# Side-chain swaps in a minibinder against a protein adenylyltransferase

The target was a protein adenylyltransferase, or possibly one domain of it: MPPPIEELKTRIARTLKRHDVARAAIFGSFARGDAEENSDLDILVEFRGEKSLLDLVGLKLELEDSLGISVDVLTYNALHPAIRDRVLSEQVMVL

The starting design was a 64-residue minibinder: MKWEDMTKEQRRKVLDEFLEKMLKEKVKIYNKHLRKYLGPDYEVTDEDFEMLRKEYMKNAYKDQ

Backbone model:
Amino acid sequence: MPPPIEELKTRIARTLKRHDVARAAIFGSFARGDAEENSDLDILVEFRGEKSLLDLVGLKLELEDSLGISVDVLTYNALHPAIRDRVLSEQVMVL
Amino acid sequence: MKWEDMTKEQRRKVLDEFLEKMLKEKVKIYNKHLRKYLGPDYEVTDEDFEMLRKEYMKNAYKDQ
């Protein structure tokens, strides 16, 4: 069974802070409560400073290493306009 | 050739190739999410791709 969302929030918050994340949320299947055994943990982040793809990859890899599950990290700025409202309505804030 | 034996220009080329791979991977993941919300046939447009490139490639190298 996938981990409960409250456990995930606790486990990732410190790592997010170390990576200069100003706000973050879980979205997708874990946020909706329909995650399955193979589901990716989908996370939205906003960094405090100027960050790029390498910073996202580093964060993704550290989170995967810590949690033992696949993690997808997106920035809020990259949310497609057509899905933005739906993603934001379902998100569960971590930071 | 080992990383330590490379010139700055050679190292930059290796990083360019790595970043392009990572961007393509990110686009696949992005498209997977779009399809969940917009339908299984959605494809990232050229405009979508350029937005992602601008967002994720800014400051990618952080000069030494």

The site included a hydrophobic patch on the target (Leu53, Leu54, Leu56, Val57), an acidic cluster (Asp40, Asp42, Asp72), and a stretch running from Thr75 past His80 to Glu90. The binder met these mainly through two helices. Each mutant was compared with the parent, meaning the best design up to that point. All structures and outcomes here are computed predictions, with no experimental check.

## E55Q

Swapping Glu55 for glutamine in the binder's second helix was predicted to be harmful. Glutamate had hydrogen-bonded to target Thr75, whereas glutamine bonded to the backbone of target Asn77. The binder's neighboring Tyr56 also lost its hold on Thr75.

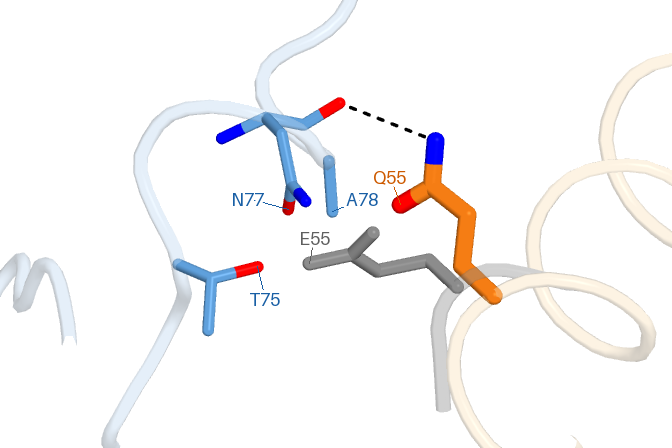
E55Q beside target Thr75, Asn77 and Ala78, with the old side chain gray, the new one orange and target residues blue. Dashes in these pictures mark polar contacts in a single prediction; the text follows the consensus of the predictions, so the two can differ.

## I29V

Predicted binding was essentially unchanged by I29V, in the first helix. Both side chains rested against target Asp72, suggesting that isoleucine's extra carbon added little.

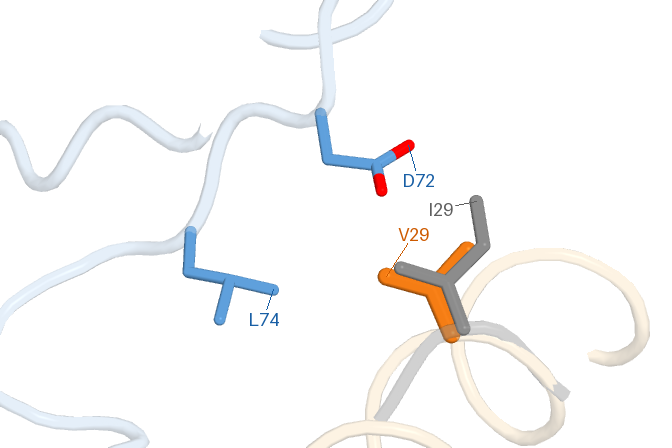
I29V near target Asp72 and Leu74.

## Y42A

The Y42A swap, in the loop between the helices, appeared harmless. Alanine gave up tyrosine's hydrogen bond to target His80 and made no lasting contact of its own, so that bond was probably dispensable.

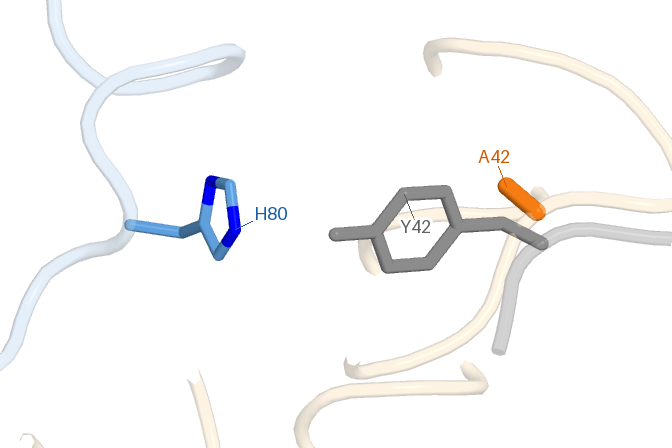
Y42A with target His80.

## K58L

The loop mutant K58L scored level with the parent. Lysine had only grazed target Lys51 and Ser52, and leucine found no stable partner, leaving little apparently at stake.

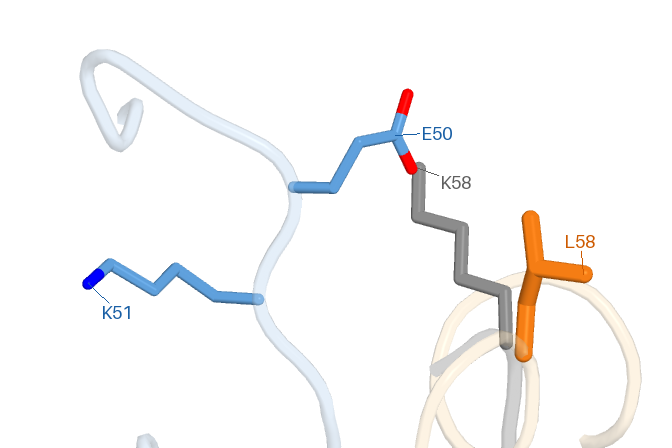
K58L near target Glu50 and Lys51.

## E55D

Shortening binder Glu55 to aspartate reduced predicted binding. Glutamate had reached target Thr75 and Asn77. Aspartate carries the same charge with less reach, but this mutant could not be placed reliably on the target, so the structural cause remained uncertain.

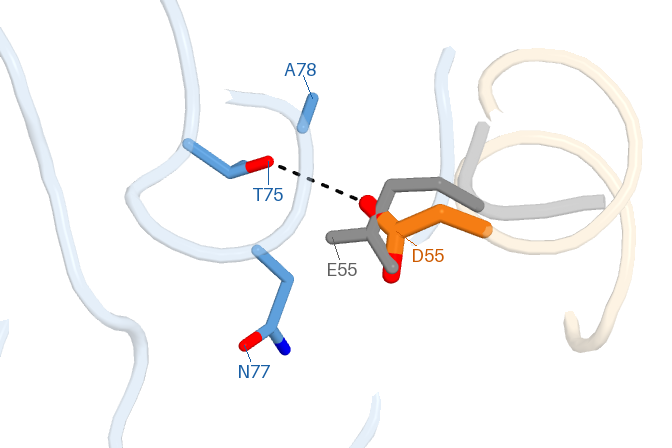
E55D with target Thr75, Asn77 and Ala78.

## Y30M

Y30M, in the first helix, scored far above the parent and was carried forward. Tyrosine had hydrogen-bonded to the backbone of target Ala78 and His80, while methionine simply lay against His80. Nearby, binder Asp48 gained packing against that histidine, and binder His33 against target Leu74. A flexible, nonpolar chain may have fitted this spot better than a rigid ring with a polar tip, even at the cost of hydrogen bonds.

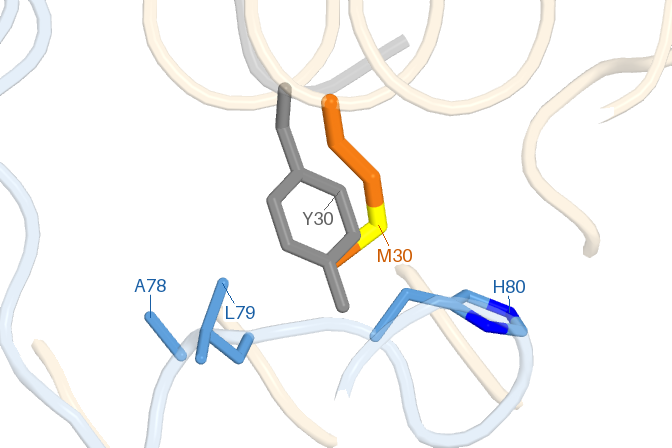
Y30M beside target Ala78, Leu79 and His80.

## D48P

Predicted binding fell sharply with D48P. Aspartate had both hydrogen-bonded to and pressed against target His80, which proline hardly reached. Proline also lacks the backbone hydrogen that helices rely on, so it may have disturbed the second helix, where binder Glu55 lost its bond to target Thr75.

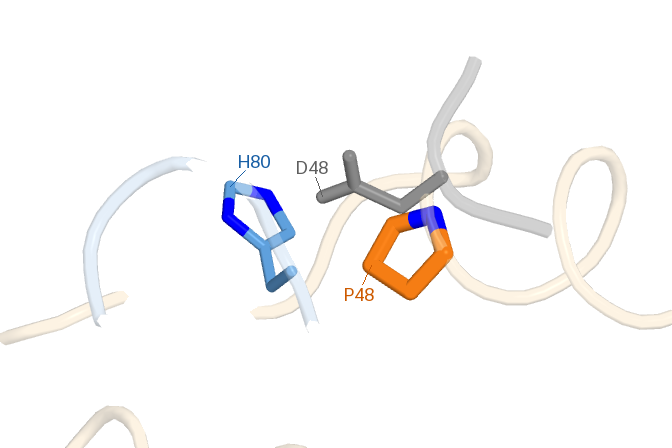
D48P next to target His80.

## Y56F

Removing a hydroxyl from the second helix with Y56F was predicted to be very harmful. Tyrosine had nestled among target Leu53, Leu56, Thr75 and Ala78, bonding to the Thr75 backbone and, through its own backbone, to that of Leu53. Phenylalanine kept only the packing with Leu53. The hydroxyl probably anchored the ring in position.

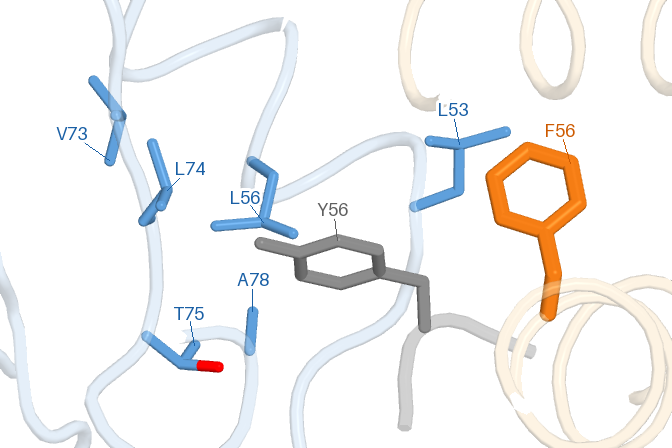
Y56F among target Leu53, Leu56, Thr75 and Ala78.

## L34Y

The first-helix mutant L34Y scored far below the parent. Leucine had touched target His80; tyrosine also reached target Ile83 and bonded to the Ala78 backbone. However, binder Met30 and Asp48 lost their packing against His80, and binder His33 lost its bond to target Asp42. The larger ring seemed to gain contacts by displacing its neighbors.

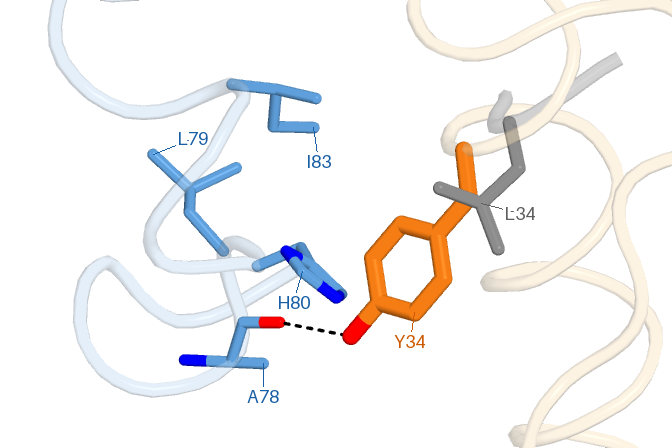
L34Y with target Ala78, His80 and Ile83.

## M30I and M51L

Together, M30I and M51L greatly reduced predicted binding. Isoleucine still met target His80, but leucine, in the second helix, lost methionine's contact with target Ala78. Branched side chains may have adapted less well than methionine, though neither swap could be blamed separately.

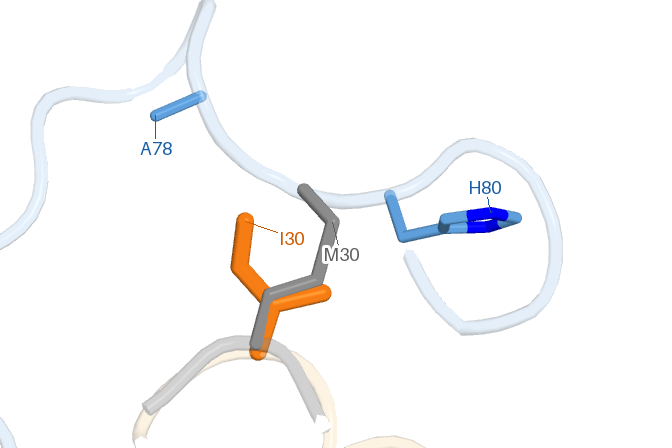
M30I beside target Ala78 and His80.

## F18V and Q64L

The pair F18V and Q64L was predicted to be helpful, and this mutant became the parent. In the first helix, Phe18 had leaned on target Leu54; valine met target Leu53 instead, while binder Trp3 picked up Leu54. The binder's last residue made no sustained contact as either glutamine or leucine. Repacking at the hydrophobic patch was a plausible cause, but neither swap was tried alone.

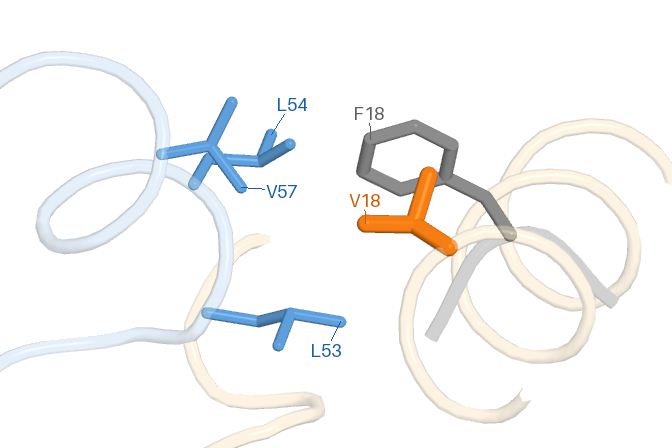
F18V near target Leu53, Leu54 and Val57.

## E55L

E55L left predicted binding about where it was. Leucine gave up the hydrogen bond to target Thr75 but lay against target Asn77 and Ala78. That bond thus seemed unnecessary, at least in this parent. Glutamine had produced similar contact changes, so the contacts did not explain why it fared worse.

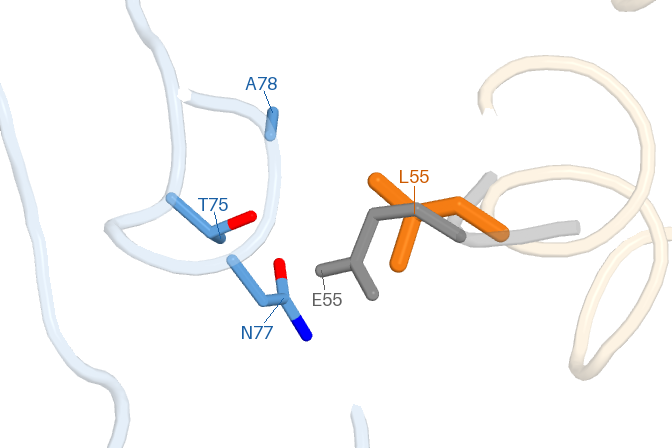
E55L with target Thr75, Asn77 and Ala78.

## H33I

In the first helix, H33I was predicted to be harmless. Isoleucine lost histidine's hydrogen bond to target Asp42, stayed against target Phe27 and added target Leu74. Nonpolar contact may have offset the missing bond.

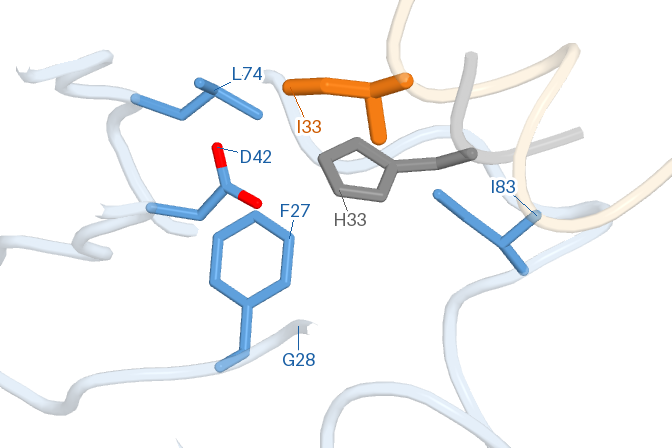
H33I among target Phe27, Asp42 and Leu74.

## W3F

W3F, in the binder's opening loop, scored about the same as the parent. Either ring covered target Leu54, so the smaller aromatic was apparently enough.

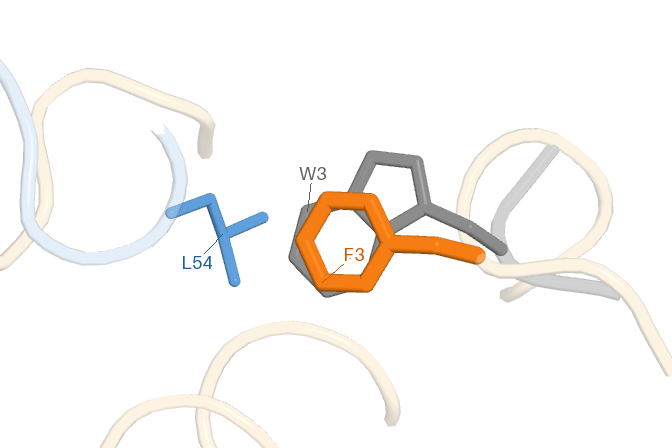
W3F beside target Leu54.

## M30K

Lysine in place of binder Met30 cut predicted binding steeply. It kept the contact with target His80 and, like the original tyrosine, bonded to the backbone of target Ala78. Both fared much worse than methionine, suggesting that this bond did not repay the cost of taking a polar group out of water.

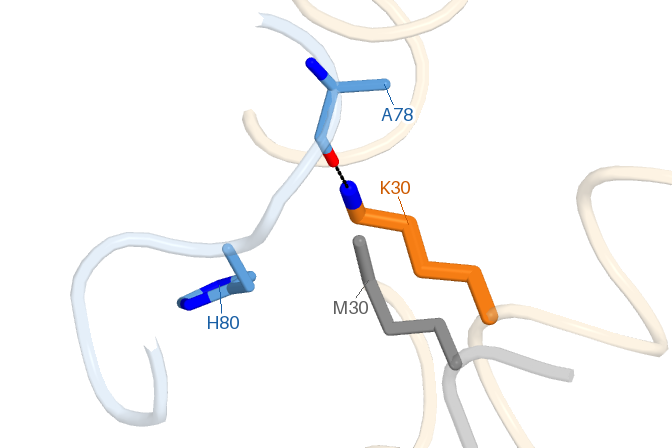
M30K with target Ala78 and His80.

## Y37D

The first-helix swap Y37D made little difference to predicted binding. Tyrosine had spread across target Ile83, Arg86, Val87 and Glu90, with hydrogen bonds to Arg32, Arg86 and Glu90. Aspartate still touched Ile83 and Arg86 and formed a salt bridge with the latter, which may have compensated for its smaller footprint.

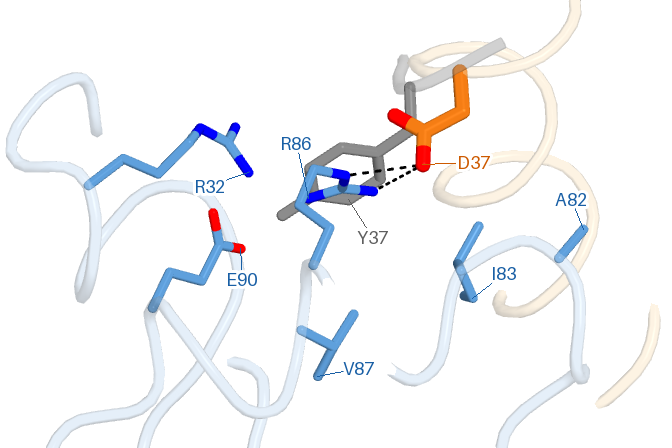
Y37D near target Arg32, Ile83, Arg86, Val87 and Glu90.

## V18A

Trimming binder Val18 to alanine was predicted to be neutral. Both residues touched target Leu53, so this position seemed to need little bulk.

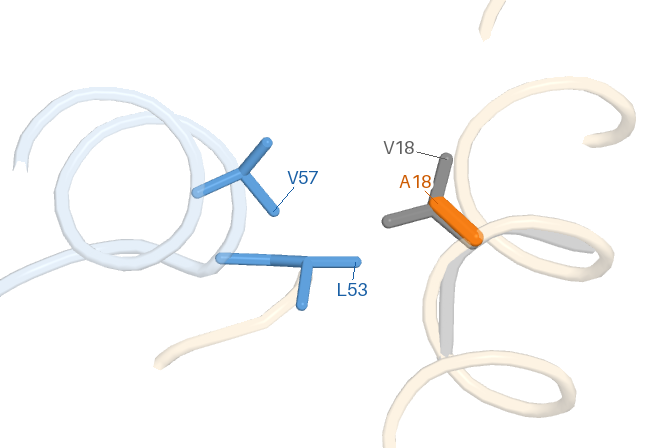
V18A with target Leu53 and Val57.

## A60M

Predicted binding improved with A60M, in the loop after the second helix, and the swap was kept. Alanine had touched target Leu53, whereas methionine reached target Leu54. Binder Met22 gained contact with target Val57 and binder Tyr56 with Leu53, although binder Trp3, Val18 and Leu19 lost contacts in that patch. The longer chain may have covered the hydrophobic surface more effectively.

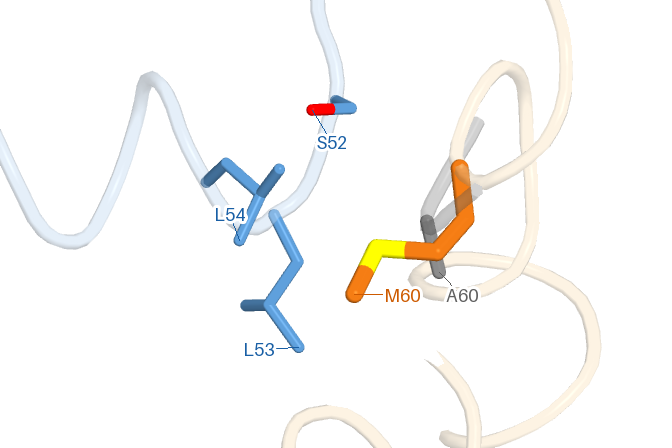
A60M beside target Ser52, Leu53 and Leu54.

## Y30M, F18V, Q64L and A60M together

The best design carried these four swaps, scored far above the start and had a confidently modelled interface.

Its sequence was: MKWEDMTKEQRRKVLDEVLEKMLKEKVKIMNKHLRKYLGPDYEVTDEDFEMLRKEYMKNMYKDL

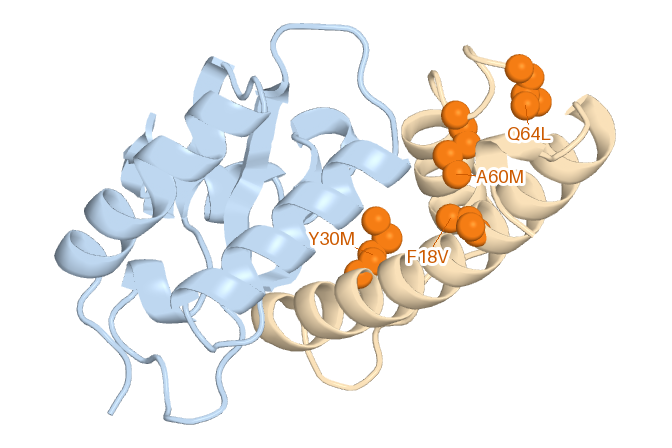
The whole final complex, with the target pale blue, the binder pale orange and side chains that differ from the start as orange spheres.

## What this target wants from a binder

Around target His80, the predictions favored a flexible, nonpolar methionine at binder position 30, supported by Leu34 and Asp48. At binder position 56 they favored tyrosine, able both to touch the target's leucines and to bond to its Thr75 backbone. Over the hydrophobic patch, they preferred methionine to alanine at position 60. A small residue at 18 also suited the design, though its benefit was seen only alongside Q64L.

Binder positions 3, 29, 33, 37, 42 and 58 tolerated the swaps tried, and position 55 accepted glutamate or leucine. The predictions argued against tyrosine or lysine at 30, tyrosine at 34, proline at 48, glutamine or aspartate at 55, phenylalanine at 56, and M30I combined with M51L. Near target His80 especially, they appeared to favor a comfortable nonpolar fit over extra hydrogen bonds to the target's backbone.